Side-chain replacements in a nanobody against TsaE

The target was the tRNA threonylcarbamoyladenosine biosynthesis protein TsaE from Verrucomicrobiota.

Target sequence: MKKILTSEKETREFGAEIAGDLRPGDVLGLMGQLGAGKTHFTQGIVAALGSETAVTSPTFTLVNEYHDGRLPVFHFDFYRMDSPDEVVKIGWDEFLDEPGVVIVEWADKFPELLPDHTTWWKFSMAEDESRVLES

Starting nanobody (the binder), numbered sequentially along the chain: EVQLVESGGGLVQPGGSLRLSCAASGRTFNTYNTGWFRQAPGKGRELVASIKVSSGSTYYPDSVEGRFTISRDNAKRMVYLQMNSLRAEDTAVYYCAANVLLSSGRLKTYWGQGTQVTVSS

Structure prediction before any mutation:
């Protein structure tokens, strides 16, 4: 699937559309350059699940948890993690076992950690600076 | 539980320097990562420096790279932020943060109460 998005609002709206199909145990792997819309996509998902919590990238916190919607969301960012062992040390396997949705920014940094049923989304920019989202 | 107390903020001229300090309480200082965030009026909190407890590796966003330096003193349980070549846009409340793995297996971020830095002539 390929989607062309022309604003942050459209990116959040597409995230909201994807959220309608999410089930406990789903894992989303997000890849693509800084500023390509990964966090806005995540914000759209979390808001559509009914959470009123503002979404930020977990660059320092390493994982943000959103429990106030219809499904828990466990939001990771691998960008500043040095190794797969660091991810495991913060409870990665336990989050994968919980009923909820795991969303990982920069997931392609440690693809071996993501389960086979992971849905991968690639974020890129077109020549006209629109965002292109591919699965 | 972790308590963090910042100090060293104040008024400084553009181009000047300040050193912020963060005193950490509790028995586990050498087990968690630390960082500095800032929040200008009407804006969200922004990470400006972090240091990993395991490797000592540091991170800075482009807006402060080369001007700010984070460091730790494990014996004193202190985190420092040396801020050089300060600019008006560095004006903000600065917060020390710790990202702690709890006995429950969950991460929790602890925040200090903040110290004001004002860069003005």
């Amino acid at each position: 699937m390929k989607k062309i998005l022309t604003s942050e609002k459209e990116t959040r709206e597409f995230g909201a559309e994807i959220a309608g199909d999410l089930r406990p145990g789903d894992v989303l792997g997000l890849m693509g350059q800084l500023g390509a819309g990964k966090t806005h996509f995540t914000q759209g998902i979390v808001a559509a699940l009914g959470s009123e919590t503002a979404v930020t990238s977990p660059t320092f916190t390493l994982v943000n948890e959103y429990h106030d919607g219809r499904l828990p969301v466990f939001h990771f960012d691998f960008y500043r993690m040095d190794s797969p062992d660091e991810v495991v040390k913060i409870g990665w396997d336990e989050f994968l076992d919980e009923p909820g949705v795991v969303i990982v920014e920069w997931a392609d940094k440690f693809p071996e950690l993501l389960p086979d049923h992971t849905t991968w989304w690639k974020f890129s920019m077109a020549e006209d600076e629109s965002r292109v989202l591919e699965s | 539980e972790v308590q963090l107390v910042e100090s060293g903020g104040g008024l400084v001229q553009p181009g000047g320097s300040l050193r912020l300090s963060c005193a950490a309480s509790g028995r586990t200082f050498n087990t968690y990562n630390t960082g500095w965030f800032r929040q200008a009026p009407g804006k969200g909190r922004e990470l400006v420096a972090s240091i990993k407890v395991s490797s000592g590796s540091t991170y800075y966003p482009d807006s402060v790279e080369g001007r700010f330096t984070i460091s730790r003193d494990n014996a004193k349980r202190m985190v420092y932020l040396q801020m050089n070549s300060l600019r008006a846009e560095d004006t903000a409340v600065y917060y020390c943060a710790a990202n702690v793995l709890l006995s429950s297996g969950r991460l929790k971020t602890y925040w200090g109460q903040g110290t004001q830095v004002t860069v003005s002539s």

All structures and binding outcomes were computed predictions, not measurements.

1. The first variant combined p.Lys52Arg and p.Ser57Lys in the binder's CDR2. Lys52 had formed salt bridges with target Asp82 and Glu86 and a hydrogen bond to the backbone of target Arg80, while Ser57 had no persistent contact. Predicted affinity was far lower than for the starting design, which remained the running best. No reliable complex was obtained. Arginine preserves the charge, but its broad tip may have fitted poorly, or Lys57 may have been repelled by Arg80.

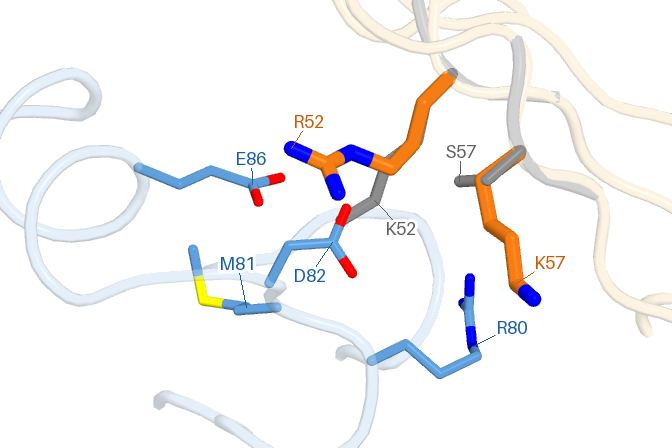
Replacements p.Lys52Arg and p.Ser57Lys, overlaid on the earlier pose, with old side chains in gray, new ones in orange and target Arg80, Met81, Asp82 and Glu86 in blue. Throughout, dashed lines are the polar contacts of just the one model drawn; some don't hold up in repeat predictions, and the text doesn't count them.

2. Replacement p.Leu107Asn altered a CDR3 leucine that lay against target Leu62 and Ile90. The variant was expected to be a much weaker binder and was dropped. Its placement on the target was uncertain. A polar amide probably could not make up for the lost hydrophobic packing in this sequence.

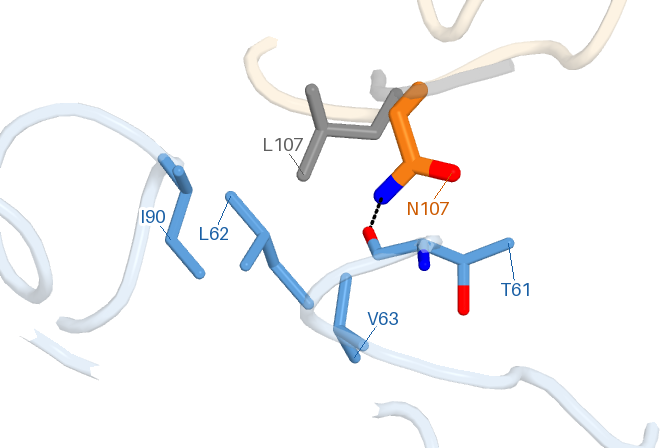
Replacement p.Leu107Asn beside target Thr61, Leu62, Val63 and Ile90.

3. Replacement p.Lys52Met removed the lysine that bridged to target Asp82 and Glu86, and p.Gly105Asn changed a CDR3 glycine that grazed target Ile90. Predicted affinity increased, and this variant became the running best. Met52 rested against target Arg80 without the salt bridges, while Asn105 lightly contacted target Lys89, Ile90 and Gly91. These modest contacts did not explain the gain, and neither replacement could be credited alone.

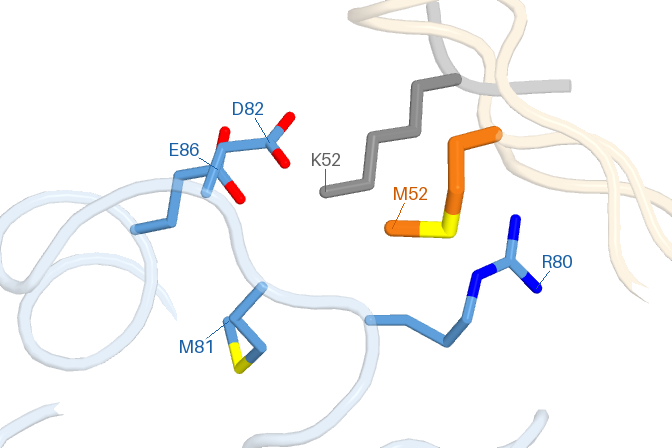
Replacement p.Lys52Met with target Arg80, Met81, Asp82 and Glu86.

4. The next variant carried p.Ala97Glu and p.Arg106Lys in CDR3. Ala97 had packed against target Phe60, and Arg106 had contacted target Phe95 while forming salt bridges with target Glu65 and Glu98. Predicted affinity fell sharply, so variant 3 was kept. No dependable binding pose emerged. A carboxylate beside the phenyl ring would probably be unfavorable, and lysine may span the acidic partners less well than arginine.

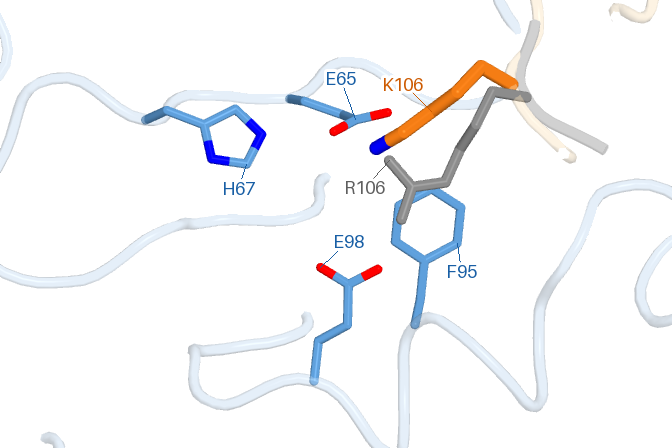
Replacement p.Arg106Lys, superimposed on the earlier pose, with target Glu65, His67, Phe95 and Glu98.

5. Replacements p.Asn33Glu in CDR1 and p.Asn99Gly in CDR3 were made together. Asn33 had only brushed target Phe60 and Leu62, whereas Asn99 had packed against target Phe60 and Thr61 and hydrogen-bonded to their backbone. The pair was expected to reduce affinity greatly and was discarded. The complex could not be modelled with confidence. Glycine lacks the amide that anchored the loop, and Glu33 may have placed a charge against a nonpolar surface.

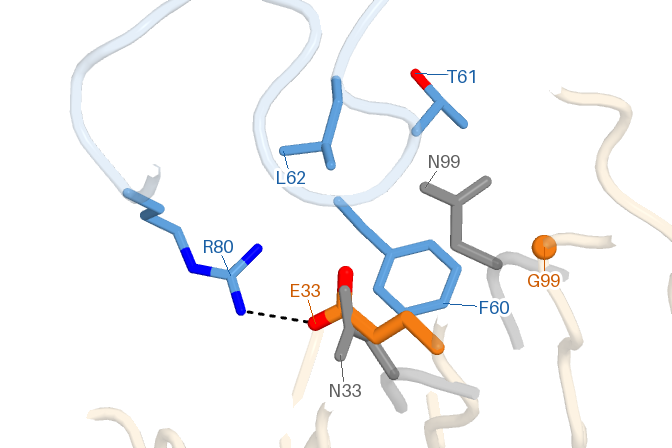
Replacements p.Asn99Gly and p.Asn33Glu with target Phe60, Thr61, Leu62 and Arg80.

6. This variant paired p.Tyr59Phe in CDR2 with p.Ala97Tyr. Tyr59 had leaned on target Arg80, and Ala97 on target Phe60. Predicted affinity was much lower, leaving variant 3 as the running best. The binder's position was unresolved. A ring in place of the methyl group at position 97 may have crowded Phe60, although loss of the Tyr59 hydroxyl could also have mattered.

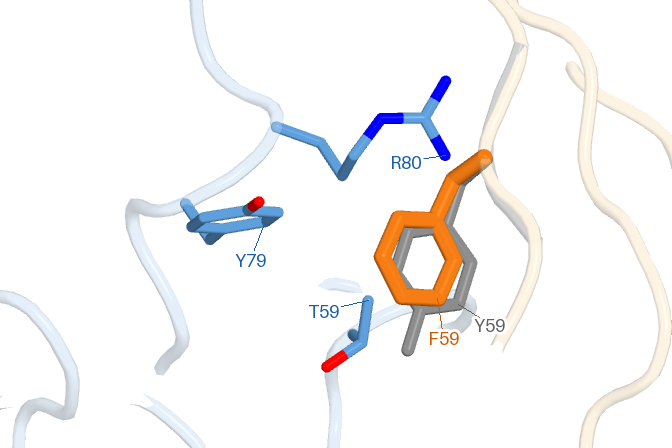
Replacement p.Tyr59Phe, overlaid on the earlier pose, with target Thr59, Tyr79 and Arg80.

7. Replacements p.Met52Trp and p.Ser54Thr both fell in CDR2, where Met52 had contacted target Arg80 and Ser54 had skimmed target Asp82 and Glu86. The variant was expected to be a weaker binder and was not retained. Trp52 reached target Leu62 as well as Arg80, but Thr54 made no lasting contact, and binder Ser57 lost its backbone hydrogen bond to Arg80. The bulky indole may have displaced the loop.

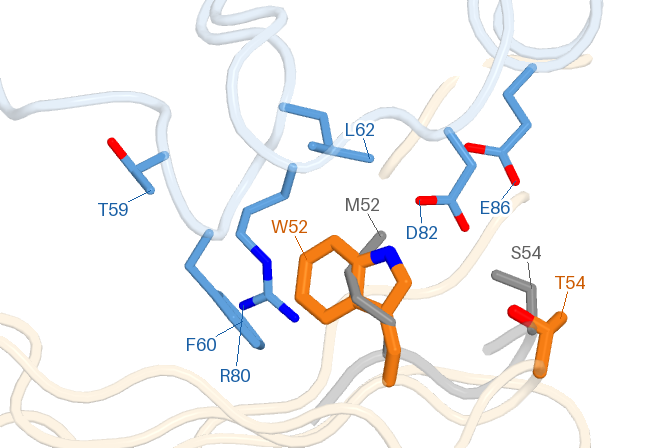
Replacements p.Met52Trp and p.Ser54Thr with target Thr59, Phe60, Leu62, Arg80, Asp82 and Glu86.

8. Replacement p.Asn33Leu changed the CDR1 residue at the edge of target Phe60 and Leu62. Predicted affinity was essentially unchanged, and variant 3 stayed in place. Leu33 packed against both residues, binder Tyr32 gained contact with target Ile90, and binder Thr109 with Phe60. Loss of a hydrogen bond from binder Ser57 to target Arg80 may have offset the added nonpolar contact.

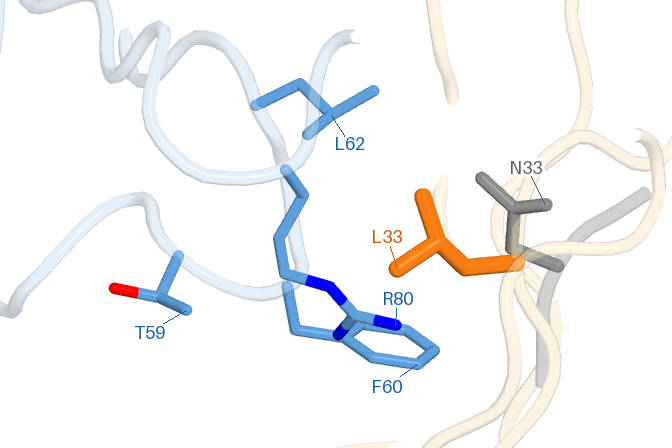
Replacement p.Asn33Leu with target Thr59, Phe60, Leu62 and Arg80.

9. Replacements p.Met52Asp and p.Asn99Asp altered the methionine against target Arg80 and the asparagine bonded to the backbone of target Phe60 and Thr61. Predicted affinity decreased steeply, and the pair was rejected. No credible pose was found. Asp52 may have been repelled by target Asp82 and Glu86, and Asp99, unlike asparagine, would have no side-chain hydrogen to donate to a backbone carbonyl.

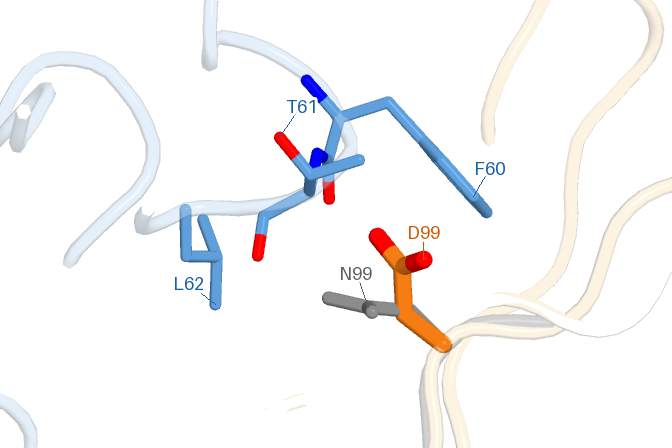
Replacement p.Asn99Asp, superimposed on the earlier pose, with target Phe60, Thr61 and Leu62.

10. This variant combined p.Ala97Leu, next to target Phe60, with p.Arg106Ile, where arginine had engaged target Glu65, Phe95 and Glu98. It was expected to be a far weaker binder than variant 3 and was set aside. The modelled complex was unreliable. Isoleucine cannot form salt bridges, and leucine may have been too large for position 97; either could account for the result.

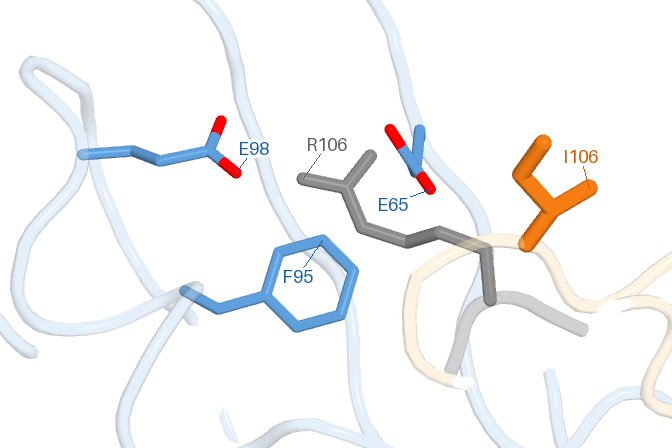
Replacement p.Arg106Ile, overlaid on the earlier pose, with target Glu65, Phe95 and Glu98.

11. Replacement p.Leu107Asn was tested in the background of variant 3, where Leu107 lay against target Leu62, Val63 and Ile90. Predicted affinity was far lower, and the leucine was kept. As in variant 2, no well-defined pose resulted, suggesting that this sequence also depended on the leucine's packing.

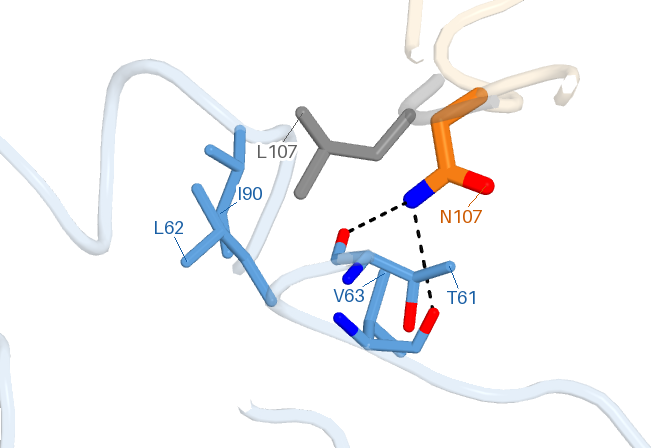
Replacement p.Leu107Asn with target Thr61, Leu62, Val63 and Ile90.

12. Replacement p.Asn33Leu was combined with p.Met52Lys. Asn33 had made glancing contact with target Phe60 and Leu62, and Met52 had rested on target Arg80. The combination was expected to enhance affinity and became the running best. Leu33 packed against Phe60 and Leu62, and Lys52 recovered its hydrogen bond to the Arg80 backbone and its salt bridges with target Asp82 and Glu86. Binder Thr109 gained contact with Phe60, while binder Ser57 lost a hydrogen bond to Arg80. Because Leu33 alone had been neutral, the gain probably came from pairing lysine with the acidic residues, at least with Leu33 and Asn105 present.

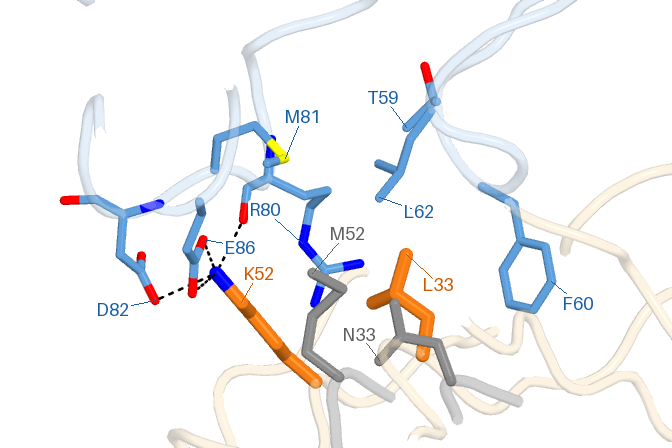
Replacements p.Met52Lys and p.Asn33Leu with target Thr59, Phe60, Leu62, Arg80, Met81, Asp82 and Glu86.

13. Replacement p.Leu107Asn was next made in variant 12, where the leucine contacted target Leu62 and Ile90. Predicted affinity was higher, making this the running best. Asn107 still touched Ile90 and added a hydrogen bond to the backbone of target Thr61. Binder Asn105 gained hydrogen bonds to target Gly91, backbone to backbone, and to target Glu94. Binder Asn99 exchanged packing on Thr61 for Leu62, while binder Leu33 and Leu101 lost contact with Leu62 and Ile90, respectively. The contrast with variants 2 and 11 suggested that Leu33, Lys52 and Asn105 together held the interface well enough for CDR3 to trade packing for hydrogen bonds.

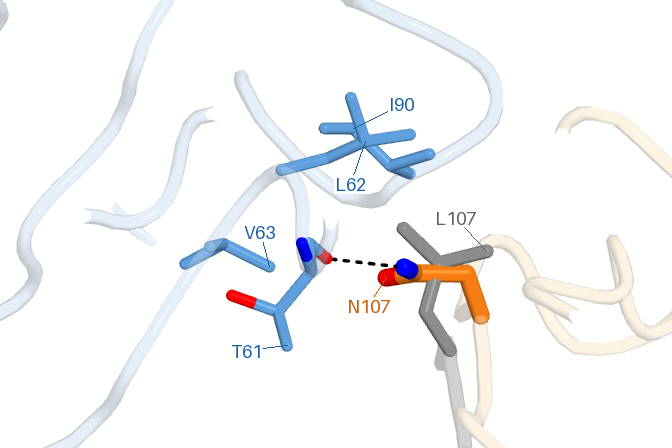
Replacement p.Leu107Asn shown against target Thr61, Leu62, Val63 and Ile90.

14. Replacement p.Thr109Arg changed a CDR3 threonine that sat against target Phe60. Predicted affinity dropped markedly, and variant 13 was retained. Arg109 contacted both Phe60 and target Thr61, but binder Asn107 lost its hydrogen bond to Thr61, binder Arg106 its backbone bond with target Lys89, and binder Asn99 its packing on target Leu62. The long side chain probably pushed CDR3 out of position.

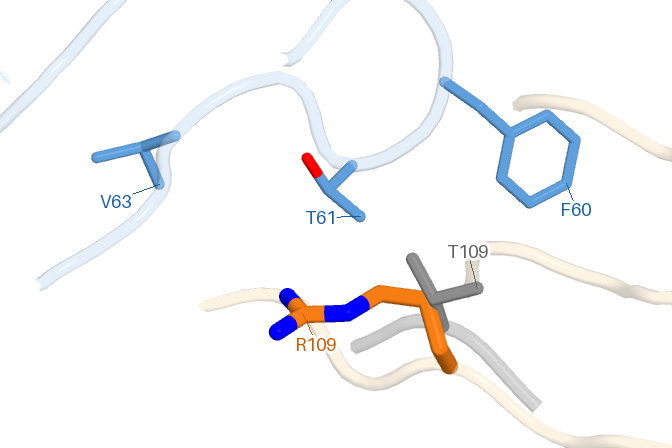
Replacement p.Thr109Arg with target Phe60, Thr61 and Val63.

15. Replacements p.Ala98Val and p.Asn107Gly both lay in CDR3. Ala98 had scarcely reached target Phe60, while Asn107 had bonded to the target Thr61 backbone and touched target Ile90. The variant was expected to be a much weaker binder and was dropped. Val98 remained peripheral, and Gly107 had no stable contact. Binder Lys52 gained packing on target Asp82, but hydrogen bonds from binder Asn99 to Phe60 and from binder Asn105 to target Gly91 and Glu94 disappeared. Glycine may have loosened the loop, though an effect of valine was not excluded.

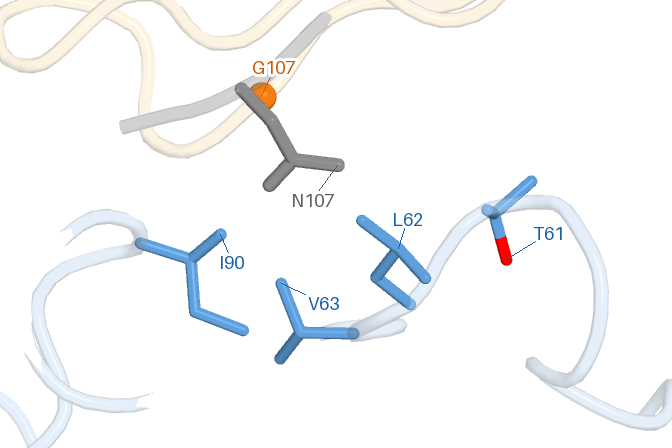
Replacement p.Asn107Gly with target Thr61, Leu62, Val63 and Ile90.

16. This variant carried p.Tyr32Val and p.Thr109Ile. Tyr32, in CDR1, had packed against target Leu62 and Glu86 and hydrogen-bonded to the latter; Thr109 had contacted target Phe60. Predicted affinity was far lower, so variant 13 stood. Val32 only grazed Leu62, and Ile109 touched Phe60 and target Thr61. Binder Leu33 and Leu101 gained packing, but binder Asn99 lost contact with Leu62, and binder Asn105 and Arg106 lost hydrogen bonds to target Glu94 and Lys89, respectively. Valine lacks tyrosine's reach and hydroxyl, and Ile109 may have shifted CDR3 as Arg109 appeared to.

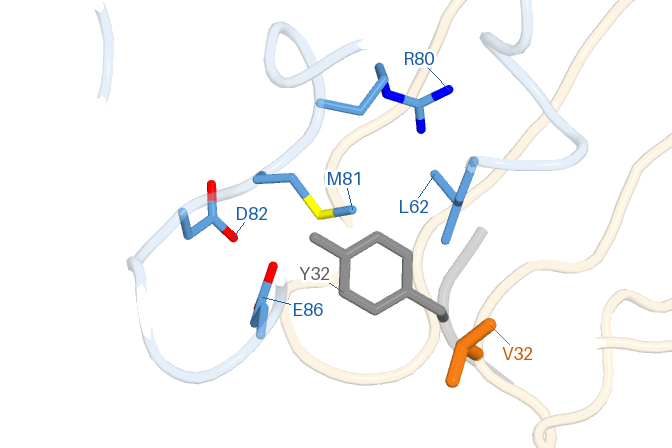
Replacement p.Tyr32Val with target Leu62, Arg80, Met81, Asp82 and Glu86.

17. Replacement p.Phe29Asp, at a CDR1 position without consistent target contact, accompanied p.Asn105Gly, where asparagine had hydrogen-bonded to target Gly91 and Glu94. Predicted affinity stayed about level, and neither was carried forward. Asp29 also stayed clear of the target. Gly105 kept the backbone bond with Gly91 but not the bond to Glu94, and binder Arg106 lost its backbone bond with target Lys89. The Asn105 side chain therefore seemed dispensable here.

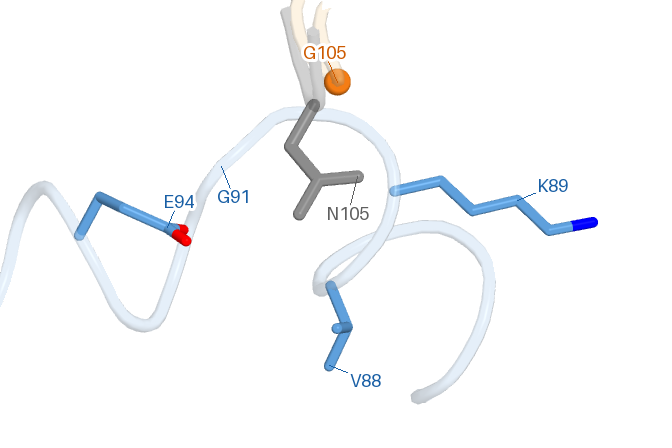
Replacement p.Asn105Gly with target Val88, Lys89, Gly91 and Glu94.

18. Replacement p.Thr34Val altered a CDR1 residue in marginal contact with target Phe60. Predicted affinity was comparable to that of the running best, which was kept. Val34 was equally marginal, so exchanging a hydroxyl for a methyl group probably changed little at the interface.

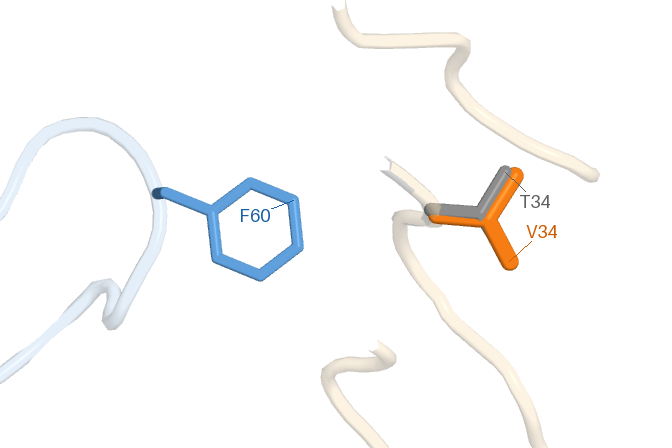
Replacement p.Thr34Val with target Phe60.

Variant 13 was the best design overall, differing from the start by p.Asn33Leu, p.Gly105Asn and p.Leu107Asn. Its predicted affinity was far higher than that of the starting nanobody, and its interface was modelled with confidence.

Final sequence: EVQLVESGGGLVQPGGSLRLSCAASGRTFNTYLTGWFRQAPGKGRELVASIKVSSGSTYYPDSVEGRFTISRDNAKRMVYLQMNSLRAEDTAVYYCAANVLLSSNRNKTYWGQGTQVTVSS

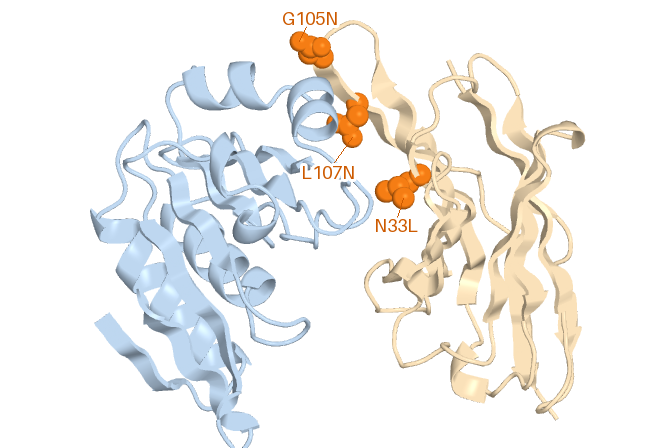
The final complex, with the target in pale blue, the binder in pale orange and the side chains that differ from the start as orange spheres.

The predictions favored a binder that enclosed target Phe60 with Leu33, framework Phe37 and Leu47, and the small side chains of Ser50, Ala97 and Thr109. They favored amides at binder positions 99 and 107 for hydrogen bonds to the target backbone at Phe60 and Thr61, although Asn107 helped only once Leu33, Lys52 and Asn105 were all present. The acidic target residues were best matched by binder Lys52 at Asp82 and Glu86, Tyr32 at Glu86, and Arg106 at Glu98, with the arginine also lying against target Phe95. Binder positions 29, 34 and 105 appeared more tolerant.

The predictions argued against larger side chains at binder positions 97 and 109, bulky or acidic ones at 52, and loss of Tyr32, Asn99 or Arg106. Of these, only position 109 was tested alone, so the other cautions rested on paired replacements.